# Mutating a minibinder against a PqqD family protein

The starting design is a 65-residue minibinder against a PqqD family protein from an Omnitrophica bacterium.

Target sequence: MMMKKTMVLHKNPEMVTRVLGDETLLLPIYKRADEIKCIYSLNKVASEVWKMINSKRILSEIKKLILKKFDTTKKEVDKEMQKFLKDLRRIKAIK

Starting binder: MLPIYPKPYGPEDENLVPMAFRNKDGSVTFKWANPEEMTDEEIQFHKDTLENLSEEELRAFLKFL

Folding the sequences together gives this model.
């Protein structure tokens, strides 16, 4: 599904965020029948993007922040962001 | 996508989730529990405990998994 640039992203409150060093841990507080029993780790870059999700910023604002913070291109941000958000939805880290 | 790494946990019983609870003396209890058998208040208490673990306590929780 194509992501609208005006979309606001919301973290799932059933996933606890903890930062440990440069890594972010996502800790599910429930187990659903269709889910693998695991916690999730985000690397340094993914952790920075995760911090930008605050239930207020629209997707285009997040992409602009990424372009300012990292040495990258709009094309690459669009591509990687689509993949990252798809994965976050699959594990139910965002709703 | 490379940035999200699953880390499987715990016992084979698929109904059990690892939980943390802050005790009155300041220590933390870790246990495996079925959230379907818990009240919303108990789940919230677990969530609050997880959110407020010290770094040392969080590392201990990860070893418990």
């Amino acid at each position: 599904m194509m992501m609208k640039k005006t979309m606001v992203l919301h973290k799932n409150p059933e996933m606890v965020t903890r930062v440990l060093g440069d890594e972010t841990l996502l800790l599910p507080i429930y187990k659903r029948a269709d889910e693998i029993k695991c916690i999730y780790s985000l690397n340094k870059v993914a952790s920075e993007v995760w911090k930008m999700i605050n239930s207020k910023r629209i997707l285009s604002e997040i992409k602009k922040l990424i372009l300012k913070k990292f040495d990258t291109t709009k094309k690459e941000v669009d591509k990687e962001m689509q993949k990252f958000l798809k994965d976050l939805r699959r594990i139910k880290a965002i709703k | 996508m490379l940035p999200i790494y699953p880390k499987p946990y715990g016992p084979e019983d698929e109904n059990l989730v690892p939980m943390a609870f802050r005790n009155k003396d300041g220590s933390v209890t870790f246990k495996w529990a079925n959230p379907e058998e818990m009240t919303d208040e108990e789940i919230q208490f677990h969530k609050d405990t997880l959110e407020n673990l010290s770094e040392e306590e969080l590392r201990a929780f990860l070893k418990f998994l």

The binder's first strand pairs with the target strand around Ile39 and Ser41, while its helices lie across target Val16, Leu20 and Ile29. Every structure and binding verdict here comes from computation, not experiment. Each trial mutates the best binder so far, called the template.

## Trial 1

Binder Met1 grazes target Glu80, Leu53's backbone hydrogen-bonds to target Arg18, and Leu62 touches target Leu25. After Met1 to Val, Leu53 to Tyr and Leu62 to Tyr, does the binder attach better?

No, it is predicted to attach far less well. No reliable pose emerges, so contacts cannot explain the loss.

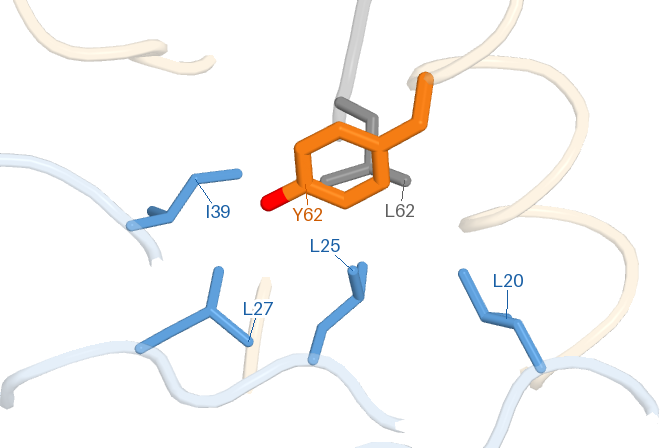
Leu62 to Tyr near target Leu25 and Ile39, with the old side chain gray, the new one orange and target residues blue. Throughout, dashed lines are the polar contacts of just the one model drawn; some don't hold up in repeat predictions, and the text doesn't count them.

## Trial 2

Binder Leu62 and Leu65 rest on target Leu25 and Ile39, respectively. What would you expect from Leu62 to Tyr and Leu65 to Trp?

Expect roughly unchanged binding, so the template stays. Tyr62 adds target Ile39 and Trp65 adds target Tyr30 and Cys38, but binder Lys7 loses its salt bridge, perhaps offsetting the gains.

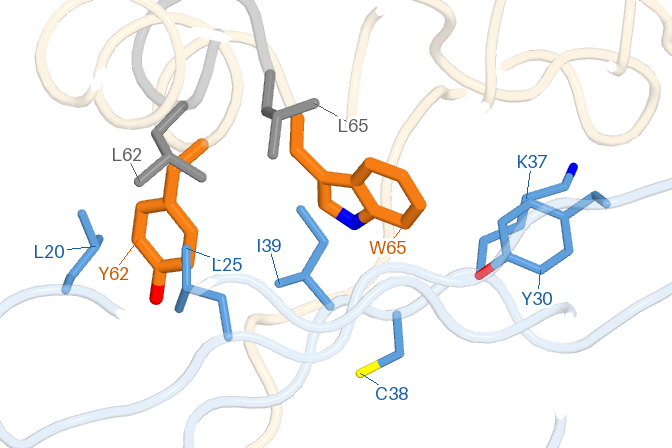
Leu65 to Trp and Leu62 to Tyr near target Leu25, Tyr30 and Ile39.

## Trial 3

Binder Lys7 forms a salt bridge with target Glu23, Ile43 touches target Tyr30, and Glu51 touches target Val16. Do Lys7 to Tyr, Ile43 to Phe and Glu51 to Tyr keep, gain or lose binding?

They are predicted to lose binding. Phe43 spreads over target Ile29 through Lys31. Tyr7 keeps the strand pairing but cannot form the salt bridge, which may contribute.

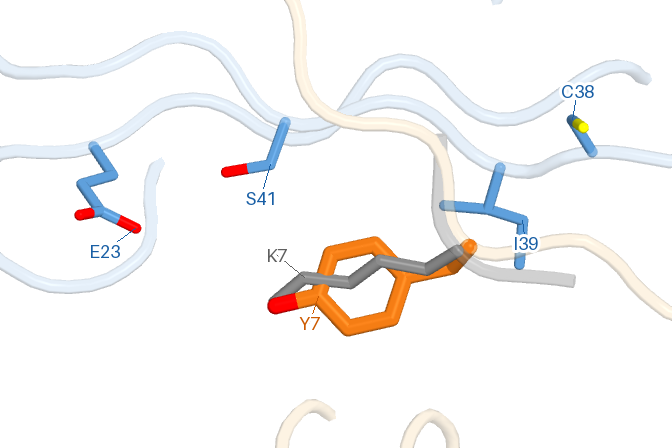
Lys7 to Tyr near target Glu23, Ile39 and Ser41.

## Trial 4

Binder Glu12 has no lasting partner, and Ile43 leans on target Tyr30. Is Glu12 to Gln with Ile43 to Arg an improvement or a regression?

A predicted improvement, and this becomes the template. Gln12 meets target Ile36 and hydrogen-bonds to target Lys37's backbone, while Arg43 lies against target Lys31. The added loop contact may help, though neither mutation is tested alone.

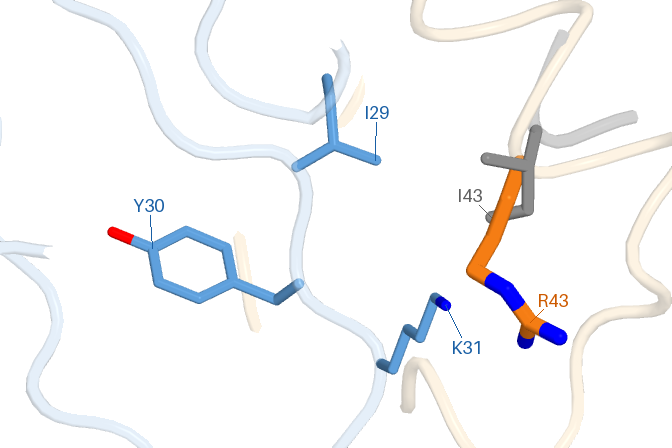
Ile43 to Arg near target Ile29, Tyr30 and Lys31.

## Trial 5

Binder Lys7 holds target Glu23, Ile39 and Ser41, while Asn34 brushes target Ala33. Would Lys7 to Asn and Asn34 to Trp make a stronger or weaker candidate?

Far weaker, the prediction suggests. Neither new residue stays in touch with the target. Asparagine is a poor strand former, which may explain the lost backbone pairing.

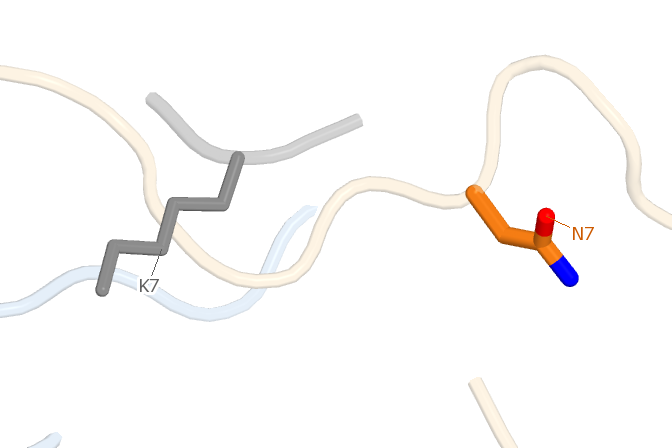
Lys7 to Asn, with the old binder laid onto the new pose and no target residue close enough to draw.

## Trial 6

Binder Tyr5 pairs with and rests on target Ser41, and Lys47 hydrogen-bonds to target Pro13's backbone. After Tyr5 to Glu and Lys47 to Ala, does the binder attach better?

No, modelled attachment is much poorer. Glu5 keeps the backbone pairing but loses the packing, and Ala47 retains only a contact with target Ile29. Either loss could matter.

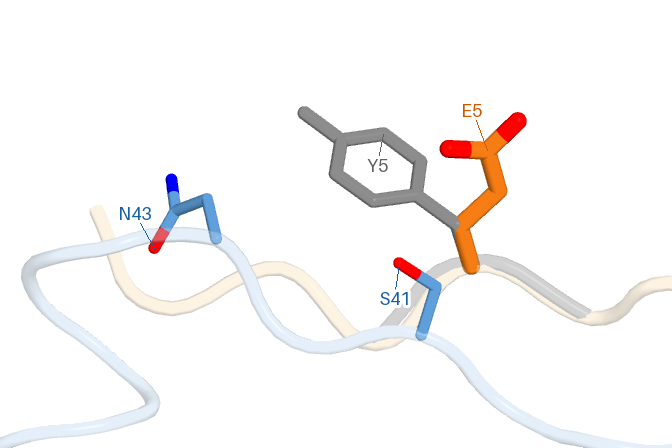
Tyr5 to Glu near target Ser41 and Asn43.

## Trial 7

Binder Pro3 touches target Asn43, and Pro11's backbone hydrogen-bonds to target Lys37. What would you expect from Pro3 to Tyr and Pro11 to Tyr?

Expect about the same binding, with no change of template. Tyr3, which has the amide hydrogen proline lacks, pairs with target Asn43's backbone. Tyr11 loses its contact, possibly cancelling the benefit.

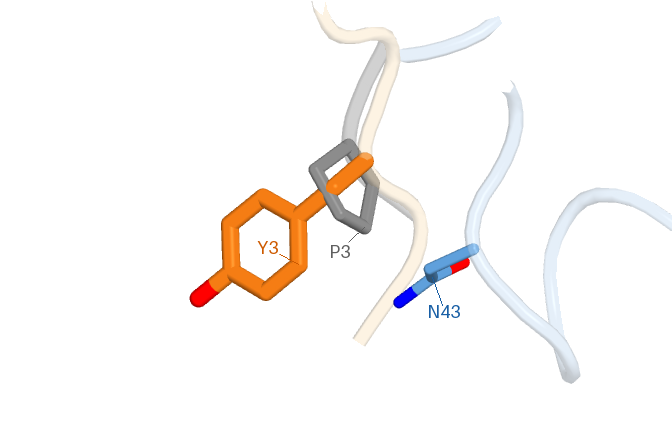
Pro3 to Tyr beside target Asn43.

## Trial 8

Binder Ile4 nestles among target Tyr40, Leu42, Phe84 and Leu88, while Leu16 and Lys47 hydrogen-bond to target Lys37 and Pro13, respectively. Do Ile4 to Phe, Leu16 to Phe and Lys47 to Asn keep, gain or lose binding?

A large loss is predicted. The pose shifts: Phe4 moves toward target Val45 and Val49, Phe16 disengages, and Asn47 bonds to target Tyr30 instead. The ring may be too bulky for isoleucine's pocket.

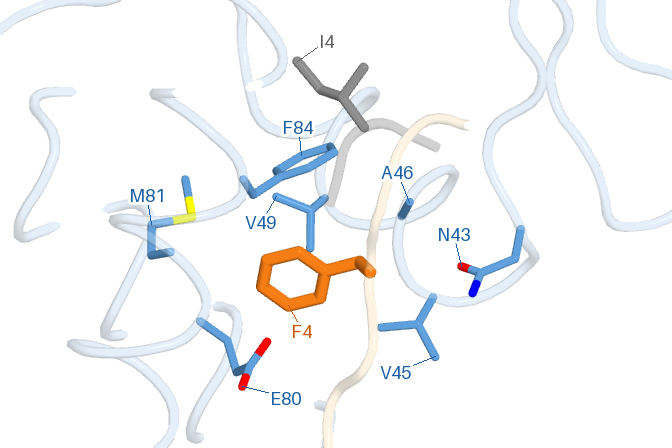
Ile4 to Phe near target Val45, Val49 and Phe84, with the old binder laid onto the new pose.

## Trial 9

Binder Pro3 meets target Asn43, and Gln12 meets target Ile36 and Lys37. Is Pro3 to Leu with Gln12 to Phe an improvement or a regression?

Neither; computed binding is on par, and the template stands. Leu3 gains backbone pairing with target Asn43 while Phe12 lets go of the target, plausibly an even trade.

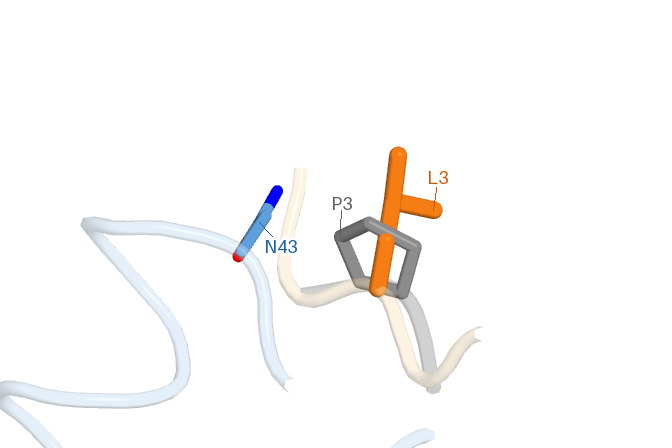
Pro3 to Leu beside target Asn43.

## Trial 10

Binder Asn15 touches target Ala33, and Leu58 lies on target Arg18 and Leu20. Would Asn15 to Gln and Leu58 to His make a stronger or weaker candidate?

Much weaker, as modelled. Gln15 only skims target Lys31, and binder Lys7 and Tyr9 lose target Glu23 and Tyr30, respectively. His58 keeps leucine's partners, though its polar ring may suit them less.

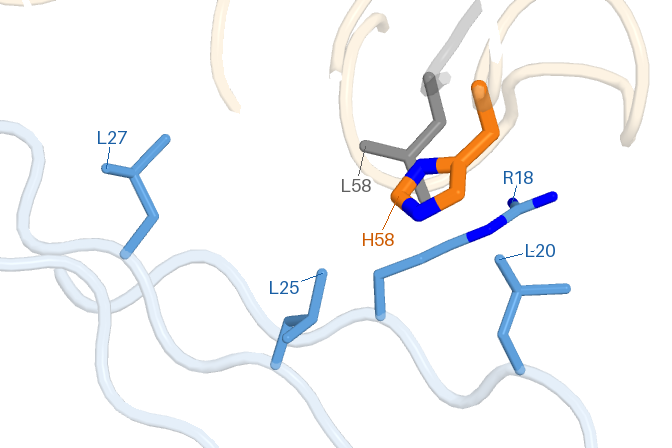
Leu58 to His near target Arg18 and Leu20.

## Trial 11

Binder Ile4 fills its hydrophobic pocket, and Tyr5 covers target Ser41. After Ile4 to Met and Tyr5 to Leu, does the binder attach better?

No, it is expected to attach less well. Met4 misses target Phe84 and Leu88, and Leu5 keeps only the backbone pairing. Shape seems to matter here, beyond hydrophobicity.

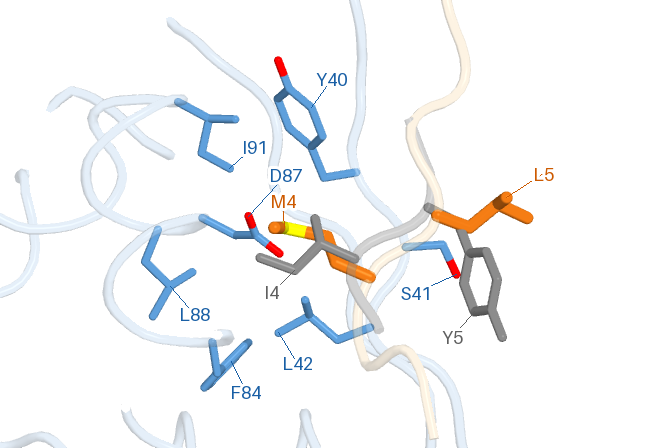
Ile4 to Met and Tyr5 to Leu near target Ser41, Phe84 and Leu88.

## Trial 12

Binder Ile4 sits against target Leu42 and Phe84, while Tyr9 hydrogen-bonds to target Tyr30 and Lys37. What would you expect from Ile4 to Thr and Tyr9 to Trp?

Expect weaker binding. Thr4 hardly reaches the target, and Trp9 keeps some packing but loses the hydrogen bonds. Threonine is probably too small and polar for the pocket, though Trp9 may share responsibility.

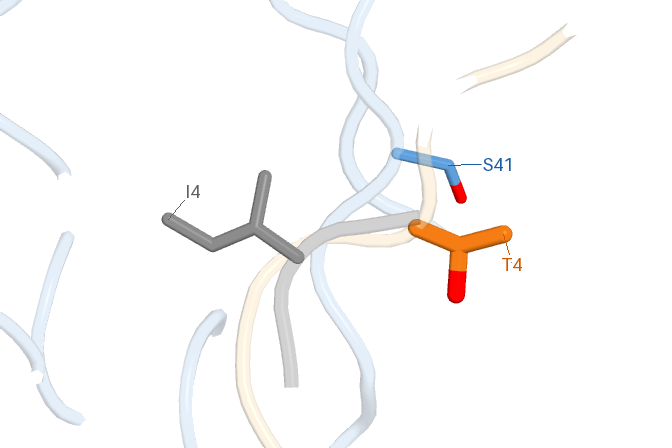
Ile4 to Thr near target Ser41, with the old binder laid onto the new pose.

## Trial 13

Binder Pro8 touches target Cys38, and Pro11's backbone bonds to target Lys37. Do Pro8 to Tyr and Pro11 to Asp keep, gain or lose binding?

They are predicted to keep it, and are not carried forward. Tyr8 adds target Ile36, apparently to little effect. Asp11 preserves the backbone bond, which does not directly involve its side chain.

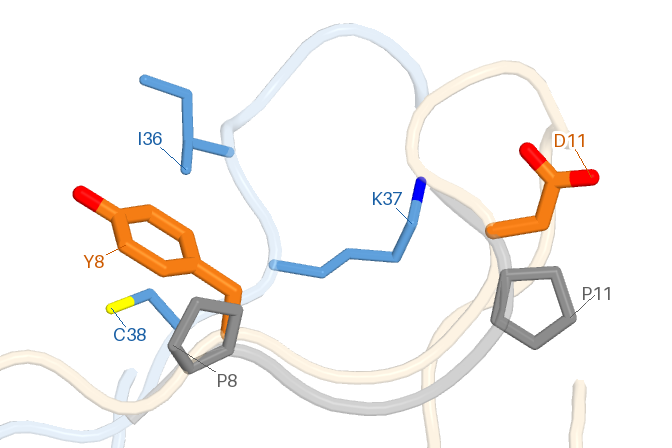
Pro8 to Tyr and Pro11 to Asp near target Ile36, Lys37 and Cys38.

## Trial 14

Binder Lys7 pairs with target Ile39 and bridges to target Glu23, while Leu50's backbone bonds to target Arg18. Is Lys7 to Trp with Leu50 to Glu an improvement or a regression?

A large predicted regression. Glu50 keeps its backbone bond, but Trp7 merely touches target Ile39, losing both pairing and salt bridge. Its bulk may pry the strands apart.

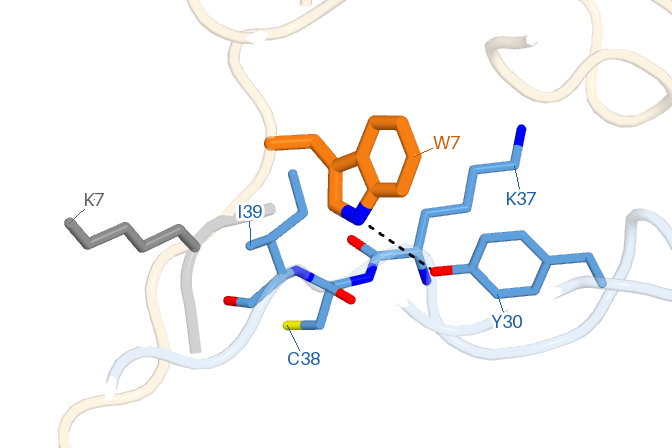
Lys7 to Trp near target Cys38 and Ile39, with the old binder laid onto the new pose.

## Trial 15

Binder Pro3 touches target Asn43, Leu16's backbone bonds to target Lys37, and Val17 meets target Tyr30 and Lys37. Would Pro3 to Lys, Leu16 to Lys and Val17 to Tyr make a stronger or weaker candidate?

Stronger, by prediction, and this becomes the template. Lys3 pairs with target Asn43, Lys16 keeps its bond, and Tyr17 adds packing and hydrogen bonds to the backbone of target Ala33 and Glu35. Tyrosine's reach and hydroxyl plausibly suit this loop, although its contribution is not isolated.

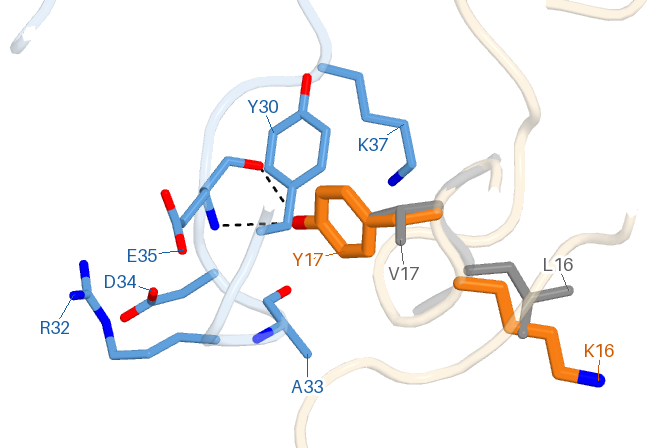
Val17 to Tyr and Leu16 to Lys near target Ala33, Glu35 and Lys37.

## Trial 16

Binder Lys3 pairs with target Asn43, Lys7 pairs with target Ile39, and Tyr17 grips target Ala33 and Glu35. After Lys3 to Gly, Lys7 to Tyr and Tyr17 to Val, does the binder attach better?

No, predicted attachment is weaker. Gly3 and Tyr7 keep their backbone pairing but stop packing against those partners, and Val17 falls short of target Ala33 and Glu35. Each loss may contribute.

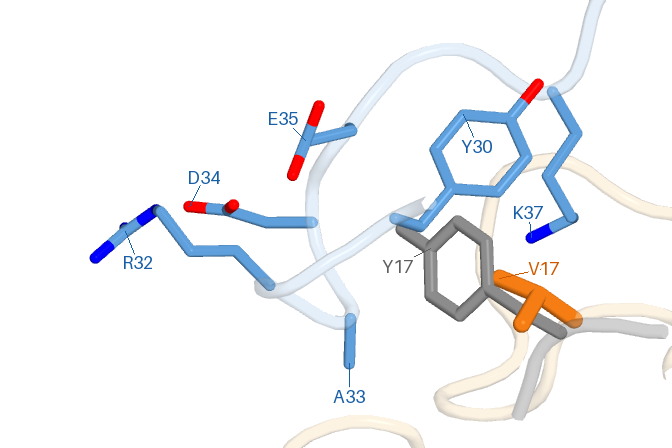
Tyr17 to Val near target Tyr30, Ala33 and Glu35.

## What does this target want from a binder?

The best design comes from trial 15 and is predicted to bind far better than the start. It carries Pro3 to Lys, Glu12 to Gln, Leu16 to Lys, Val17 to Tyr and Ile43 to Arg.

Final binder: MLKIYPKPYGPQDENKYPMAFRNKDGSVTFKWANPEEMTDEERQFHKDTLENLSEEELRAFLKFL

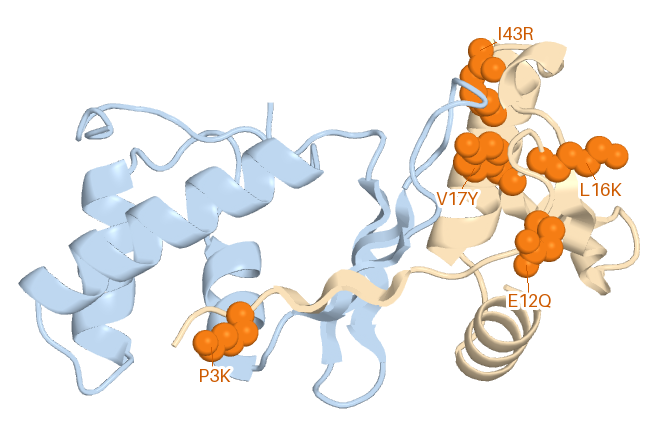
The final complex, with the target pale blue, the binder pale orange and side chains that differ from the start as orange spheres.

Because mutations come in groups, preferences at single positions are inferences. The predictions favor a binder strand paired with target Lys37, Ile39 and Ser41. Replacing binder Pro3 extends that pairing to target Asn43, though not always with a net gain. Along this stretch of the binder, they favor Leu2 and Ile4 on the hydrophobic surface around target Phe84, tyrosines at positions 5 and 9, and lysine at position 7, even though its salt bridge is absent from the final model.

Elsewhere in the binder, they favor a long, hydrogen-bonding aromatic at position 17, Lys47 reaching the target backbone, and nonpolar Leu58 against target Leu20. Binder positions 8, 11 and 65 appear tolerant. The predictions argue against changing Ile4's size or shape, replacing Lys7, or giving up Tyr5's packing, and adding aromatic bulk is no dependable route to improvement.